# A helical minibinder against the strand face of a HigB-family toxin

## The target and its site

The target is a HigB-family toxin from a type II toxin-antitoxin system, a family whose members typically cut messenger RNA.

Target sequence: MRIIKEAFLVAAGREHPPAARHLEVWRTTVKAAAWRNLVDVRRSYPDTDAVKVRSGRQVLVFNVRRNDYRLIAAAHFNRQIVYTLRFMTHAEYSKDRWKETL

The binder is a 65-residue helical minibinder.

Starting design: MSEDEAEQLGWMFKDMKEDVIEILRERAAESGSEDQEEVERLIRRIRSLSLSDWDELERIFDELE

In silico complex, binder last:
């Protein structure tokens, strides 16, 4: 699948150095993937959640570095696009404030 | 294309417009006043794009990346 924005992942790894190598693995995995639906996503990342945010859109929530971080992305399976949106610690994710700006 | 697929693409199109505009404003902040006017014209062009212009917006994004 195509990742928009790959630069987001680089910036997220710089802000959170312990996640950097895990984000690189995520990038490589997603670029090689041809996911058609959430079932396919969960074969690669079993703990991925589909979450509805304030706008009403659906986003995917990936665990990064086990339980430590959350990567928020949107997917369009027919166009084979993954759009990177947010990256945060588990603690910040649990506050649910990220849902208000999506 | 289904209604759900069209909605998802519409959200991504909005995301990409906002990102391109942000990149353009950041680059203009590093440049002189003449670049500012040209950048604002381009921002107005980007805001006017519809979903049917996806390939044009994606191309602009790729050039800025």
């Amino acid at each position: 699948m195509r990742i928009i924005k790959e630069a987001f992942l680089v910036a997220a790894g710089r802000e959170h150095p312990p996640a950097a190598r895990h984000l690189e693995v995520w990038r490589t995995t997603v670029k090689a993937a041809a996911w058609r639906n959430l079932v396919d996503v969960r074969r690669s990342y079993p703990d991925t959640d589909a979450v509805k945010v304030r706008s009403g859109r659906q986003v995917l929530v990936f665990n990064v570095r086990r339980n430590d971080y959350r990567l928020i992305a949107a997917a369009h399976f027919n166009r084979q696009i993954v759009y990177t949106l947010r990256f945060m610690t588990h603690a910040e994710y649990s506050k649910d404030r990220w849902k208000e700006t999506l | 294309m289904s209604e759900d697929e069209a909605e998802q693409l519409g959200w991504m199109f909005k995301d990409m417009k906002e990102d391109v505009i942000e990149i353009l404003r950041e680059r203009a902040a590093e440049s002189g006043s003449e670049d500012q006017e040209e950048v604002e014209r381009l921002i107005r062009r980007i805001r006017s794009l519809s979903l049917s212009d996806w390939d044009e917006l994606e191309r602009i994004f790729d050039e800025l990346e």

All structures and binding effects described here are computed, not measured.

The site combines a strand surface with a nearby loop. The strands offer target residues R57, Q58, V59, A74, A75, H76, I81, V82, Y83 and L85; the loop offers R2, I3, I4 and K5. Target R79, on a helix, sits close by. The surface is therefore partly hydrophobic and aromatic, with positive charges around it.

In the starting design, helix 1 covers the strands. Binder M12 lies over target A74, A75, H76, I81 and Y83, while binder W11 rests on S55 and R57. Helix 3 reaches the loop, where binder E58 and D62 form salt bridges with target R2, and F61 sits against I4 and K5.

Each step below applies one or more substitutions to the parent, meaning the best design so far.

## Helix 1 and helix 3 across the site

Step 1 combines L9K, D15E and F61Y. In the parent, binder L9 lies against target H76 and R79. D15 forms a salt bridge with target R57, packs on Y83 and bonds to it through its own backbone. F61, on helix 3, covers target I4 and K5. The triple variant is predicted to bind much worse, and the parent stays. The model finds no dependable placement for it, so no new contacts can be described. One plausible contributor is K9, which brings a positive charge towards target R79, but the three substitutions are not separated.

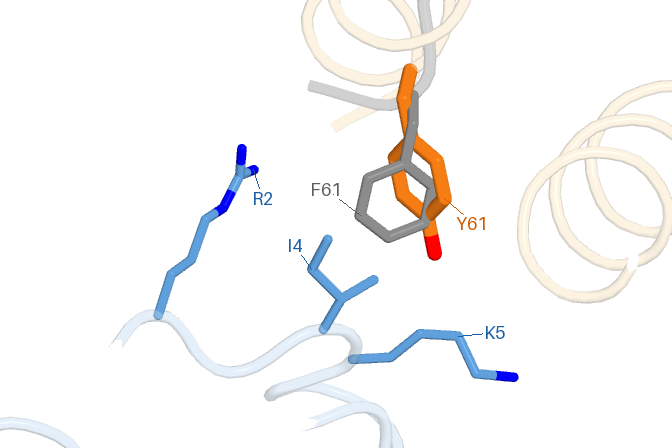
F61Y near target R2, I4 and K5, with the old side chain gray, the new one orange and the target blue; the variant is laid onto the earlier design's pose. Each close-up shows one of several predicted models, with close polar atoms joined by dashes; the text follows the consensus of the predictions, so the two can differ.

Step 2 combines Q8N, D15H and M16V on helix 1, from the same parent. The side chain of Q8 hydrogen-bonds to the backbone of target Q58. D15 has the contacts just described, and M16 packs on target Y83 and bonds to it through its backbone. The modelled interface deteriorates badly, and the parent is kept. Again the binder has no reliable position on the target. N8 is shorter than Q8 and may not reach the Q58 backbone, though its share of the loss is unknown.

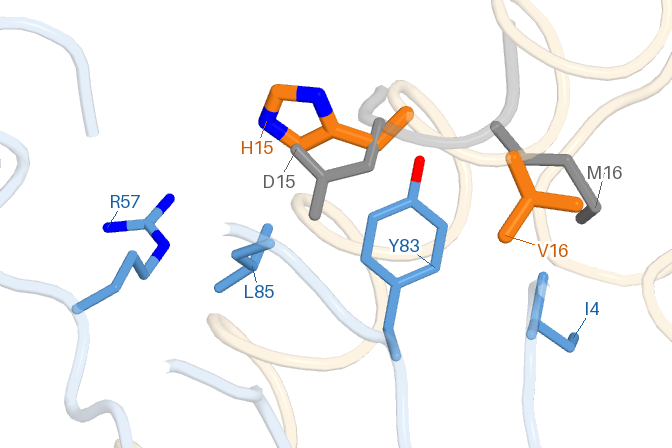
D15H and M16V near target I4, R57, Y83 and L85.

## The C-terminal end and position 11

Step 3 is E65Q, in the loop at the binder's C-terminal end. E65 only just reaches target E6 and A7. The predicted effect is positive, and E65Q enters the parent. Q65 now packs on target A7. Elsewhere, binder W54 gains contact with target I4 and F61 with Y83, while D62 loses its salt bridge with R2 and E58 its packing there. A likely reason is that neutral Q65 removes a negative charge from beside the target's own acid, E6.

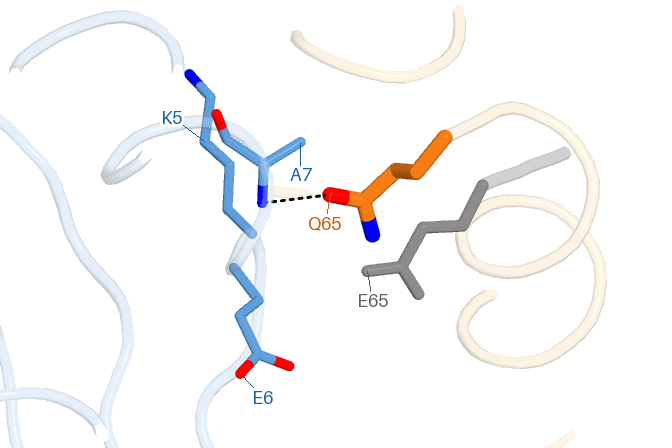
E65Q near target K5, E6 and A7.

Step 4 is W11Q, on helix 1. The broad aromatic side chain of W11 packs on target S55 and R57. The substitution is computed to be strongly unfavorable, and the parent is unchanged. The model no longer places the binder with any confidence. Q11 is smaller and has no aromatic ring, so it probably cannot replace the surface that W11 covers.

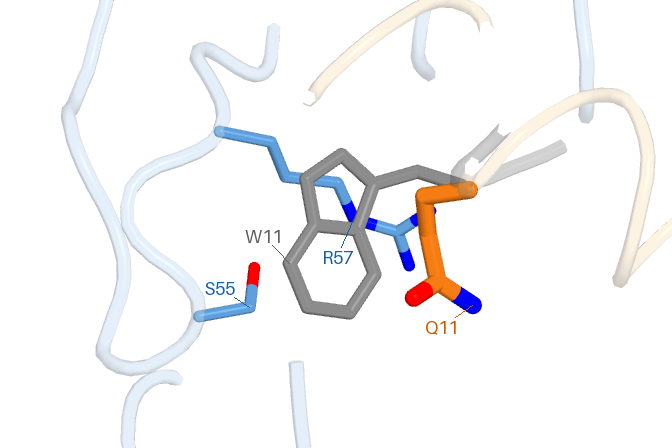
W11Q near target S55 and R57.

## Positions 8, 15 and 19 of helix 1

Step 5 pairs Q8R with D15L. Q8 still bonds through its side chain to the backbone of target Q58, and D15 still holds R57 and Y83. This pair is far less likely to bind, by the model, and the parent stands. No settled pose emerges. R8 is larger than Q8 and charged, which may not suit the place of a neutral side chain, but this step alone cannot say which substitution does the harm.

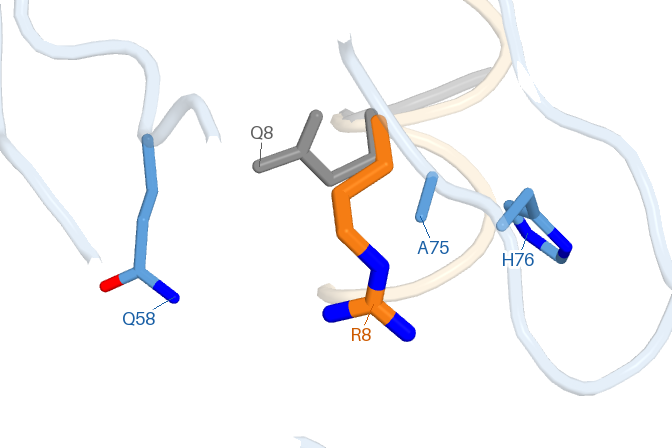
Q8R near target Q58, A75 and H76, with the variant laid onto the earlier design's pose.

Step 6 pairs D15L with D19E. D15 has the same contacts as before; D19 packs on target K5, forms a salt bridge with it and hydrogen-bonds to Y83. The pair is computed to be favorable, and both substitutions are carried forward. L15 packs on target Y83, and E19 keeps the K5 salt bridge while also touching I4. The whole binder shifts: E7 now forms a salt bridge with target R57 and, with D4, packs on G56, while E5 loses its contacts with H76 and N78. Hydrophobic L15 probably suits the aromatic Y83, with E7 taking over the charge pairing at R57. Since D15L is accepted here, suspicion for the previous loss moves towards Q8R, without proof.

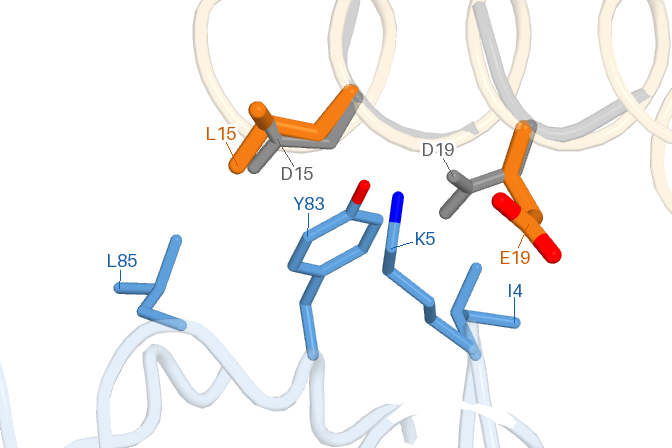
D19E and D15L near target I4, K5, Y83 and L85, with the old binder laid onto the new pose.

## The G56–R57 edge and the R2 corner

Step 7 combines L9Y on helix 1 with D62Q on helix 3. In the new parent, L9 packs on target H76, and D62 again forms a salt bridge with R2. The pair is predicted to bind worse and is not kept. Y9 still packs on H76, but Q62 hardly reaches R2. Binder M12 gains contact with target Y83, while D4, E7 and Q8 lose theirs with G56. Neutral Q62 cannot form a salt bridge with R2, which may explain part of the loss; the effect of Y9 is not isolated.

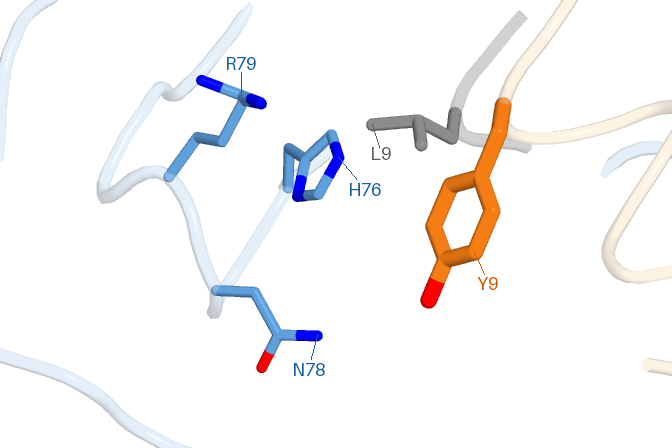
L9Y near target H76, N78 and R79.

Step 8 is E7S, near the start of helix 1. E7 packs on target G56 and R57 and forms a salt bridge with R57. The predicted effect is negative, and the parent remains. S7 makes no lasting contact with the target. Nearby, D4 no longer packs on G56, and Q8 loses its hydrogen bonds to G56 and to the A75 backbone. S7 is probably too short to reach the target surface.

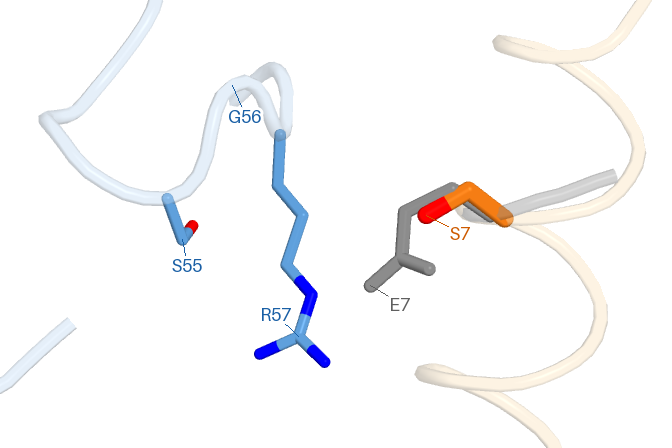
E7S near target S55, G56 and R57.

Step 9 is D62W, which replaces the acid facing target R2 with a large aromatic residue. The modelled interface deteriorates, so D62 is retained. W62 packs on target R2 and I4, and M12 gains contact with Y83, but Q8 loses hydrogen bonds to G56 and A75. Packing by W62 apparently does not make up for the lost salt bridge with R2.

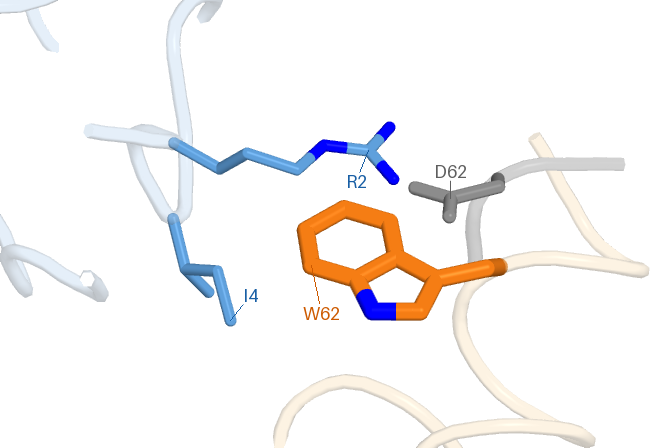
D62W near target R2 and I4.

Step 10 is E7R, which reverses the charge at the position that pairs with target R57. The prediction is essentially level with the parent, which is kept. R7 just grazes target S55, and the salt bridge is gone. Q8 and D4 lose contacts at G56, while M12 gains packing and a backbone hydrogen bond at Y83. A positive residue near R57 might be expected to cost more, and the contacts do not clearly explain why it does not.

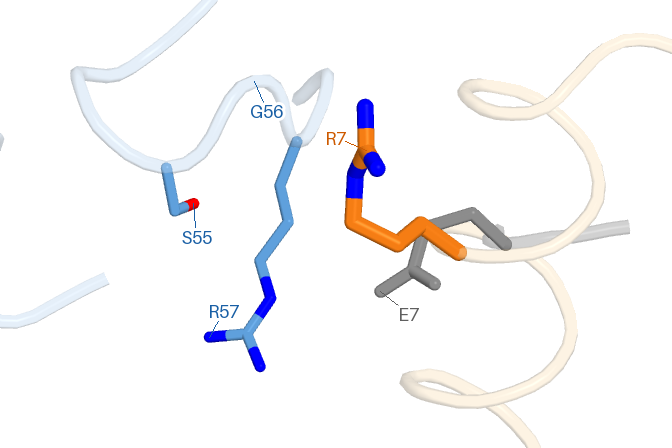
E7R near target S55, G56 and R57.

## The H76 edge and helix 3

Step 11 combines E5D on helix 1, I43V on helix 2 and W54F on helix 3. In the parent, E5 and I43 have no steady contact with the target, while W54 packs on target R79 and I81. The trio is more likely to bind, by the model, and becomes part of the parent. D5 now packs on target H76 and hydrogen-bonds to it. F54 keeps the packing on R79 and I81, and V43 remains away from the target. Q8 also gains contact with H76, and M12 with V82. The new polar contact at H76 is a likely contributor, but the three substitutions are not separated.

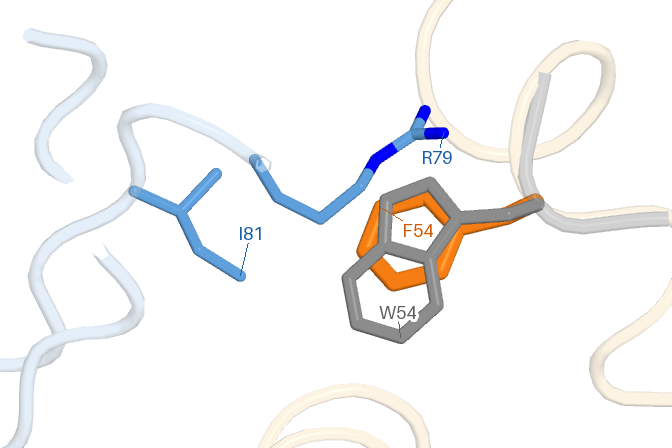
W54F near target R79 and I81.

Step 12 is F61H, on helix 3, where F61 packs on target R2 and I4. The computed effect is close to nil, and F61 stays. H61 keeps that packing and adds hydrogen bonds to R2 and to the backbone of I4. These polar contacts may offset what is lost with a more hydrophobic ring.

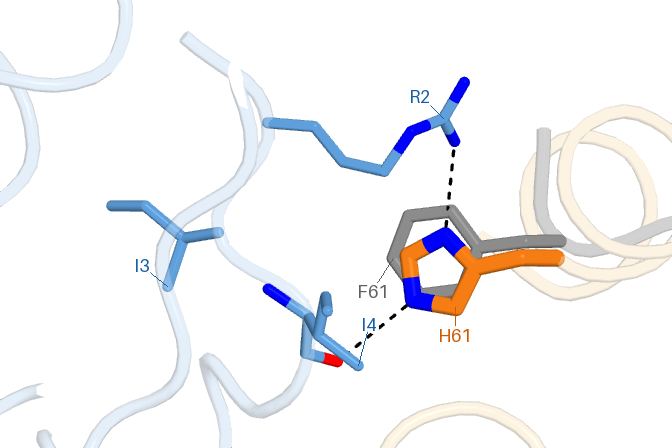
F61H near target R2, I3 and I4.

## The Y83 patch and its neighbors

Step 13 pairs L15M on helix 1 with D55L on helix 3. L15 packs on target Y83; D55 forms a salt bridge with target R79. The pair is predicted to bind much worse, and neither substitution is adopted. M15 still packs on Y83 and adds a backbone hydrogen bond to it, while L55 moves to R2. The pose shifts, and W11 loses L85, M12 loses V82 and E19 loses I4. Uncharged L55 cannot pair with R79, a probable part of the cost, though M15 is not cleared.

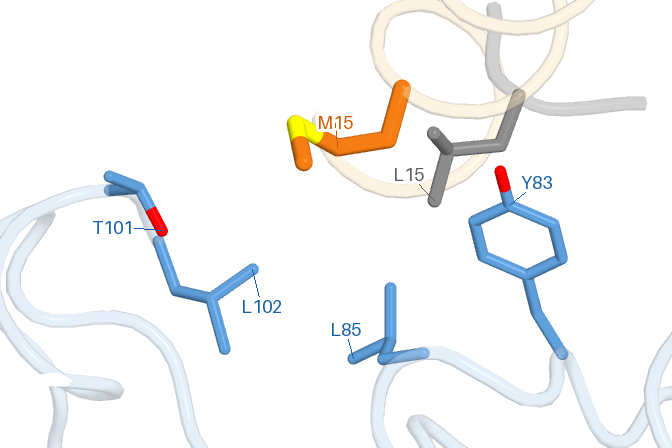
L15M near target Y83, L85, T101 and L102.

Step 14 is Q8Y. The side chain of Q8 hydrogen-bonds to the backbone of target Q58 and A75 and packs on H76. The substitution is computed to be highly unfavorable, and Q8 is retained. Y8 preserves both hydrogen bonds but packs on R57 instead of H76. E7 loses its salt bridge with R57, and W11 its contact with V59. The bulkier Y8 probably disturbs these neighbors.

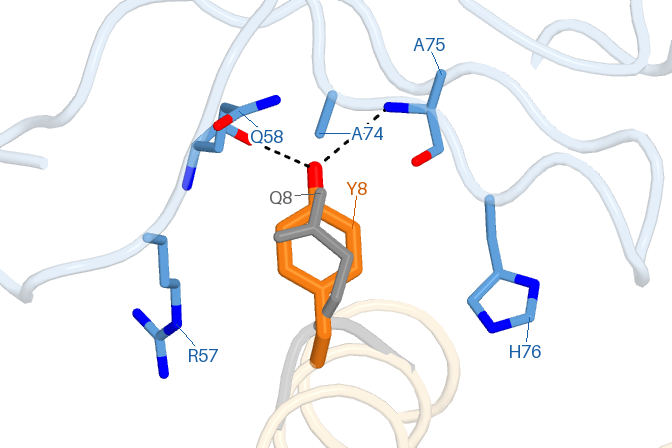
Q8Y near target R57, Q58, A74, A75 and H76.

Step 15 is L15F, which sets an aromatic ring where L15 packs on target Y83. A large drop in binding is predicted, and the parent does not change. F15 packs on Y83 and also on L85, while M12 loses H76. The larger ring may fit poorly, but these contacts alone do not account for so large a loss.

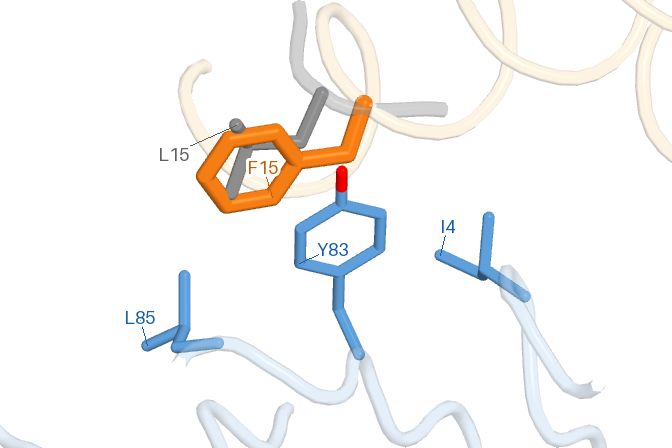
L15F near target I4, Y83 and L85.

## The K5 and R2 contacts

Step 16 combines E19D and E22K on helix 1 with E58D on helix 3. E19 packs on target I4 and K5, and both E19 and E22 form salt bridges with K5. E58 packs on R2 and pairs with both R2 and R79. The modelled interface deteriorates severely, and the parent is kept. D19 holds K5 but loses I4, K22 has no contact, and D58 pairs only with R2. W11, M12 and F54 also lose packing, despite new contacts from D4 and D5. K22 brings a positive charge towards K5, a likely but unisolated cause.

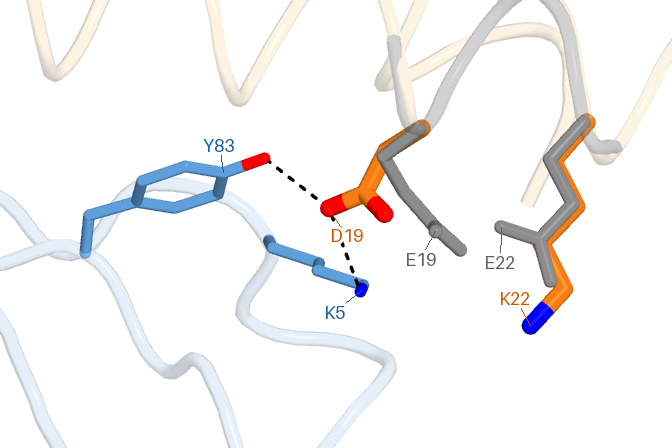
E19D and E22K near target K5 and Y83, with the old binder laid onto the new pose.

The best design is therefore the parent from step 11. It carries E5D, D15L, D19E, I43V, W54F and E65Q, and is predicted to bind far better than the starting design.

Final design: MSEDDAEQLGWMFKLMKEEVIEILRERAAESGSEDQEEVERLVRRIRSLSLSDFDELERIFDELQ

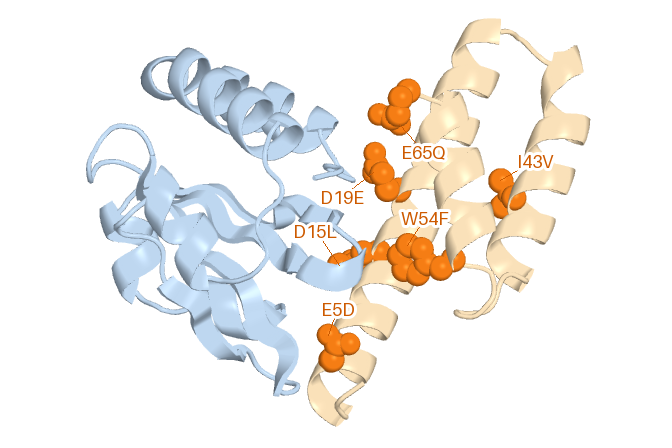
The whole final complex, with the target pale blue, the binder pale orange and the side chains that differ from the start as orange spheres.

## What this target wants from a binder

The predictions favor a hydrophobic and aromatic center on helix 1. W11 covers target R57, V59, A74 and L85, and replacing it with a small polar residue is costly. M12 spans A74 to Y83 and was never substituted. At position 15, L is the best residue tried against Y83: F is much worse, and M fails in company with D55L.

Around that center, the target's positive charges call for acids. E19 and E22 face K5, E58 faces R2 and R79, D55 faces R79, and D62 faces R2. The case for D62 is the clearest, since W alone is worse and Q is worse alongside L9Y. The evidence for the others comes from combined substitutions and is less certain. E7 pairs with R57, but that charge is not essential in the model: S is worse, yet R is about level.

Position 8 favors Q, which reaches the backbone of Q58 and A75. Y is much worse there, and N and R appear only in failed combinations. D5 suits H76, although its benefit is not isolated. F54 packs well on R79 and I81, and position 61 accepts F or H beside R2 and I4. At the C-terminal end, neutral Q65 is preferred to an acid near target E6.

The predictions advise against trimming W11, enlarging Q8 or L15, and giving up the acid at D62. Placing positive charge near K5 or R79 also looks risky, though here it was tried only in combination.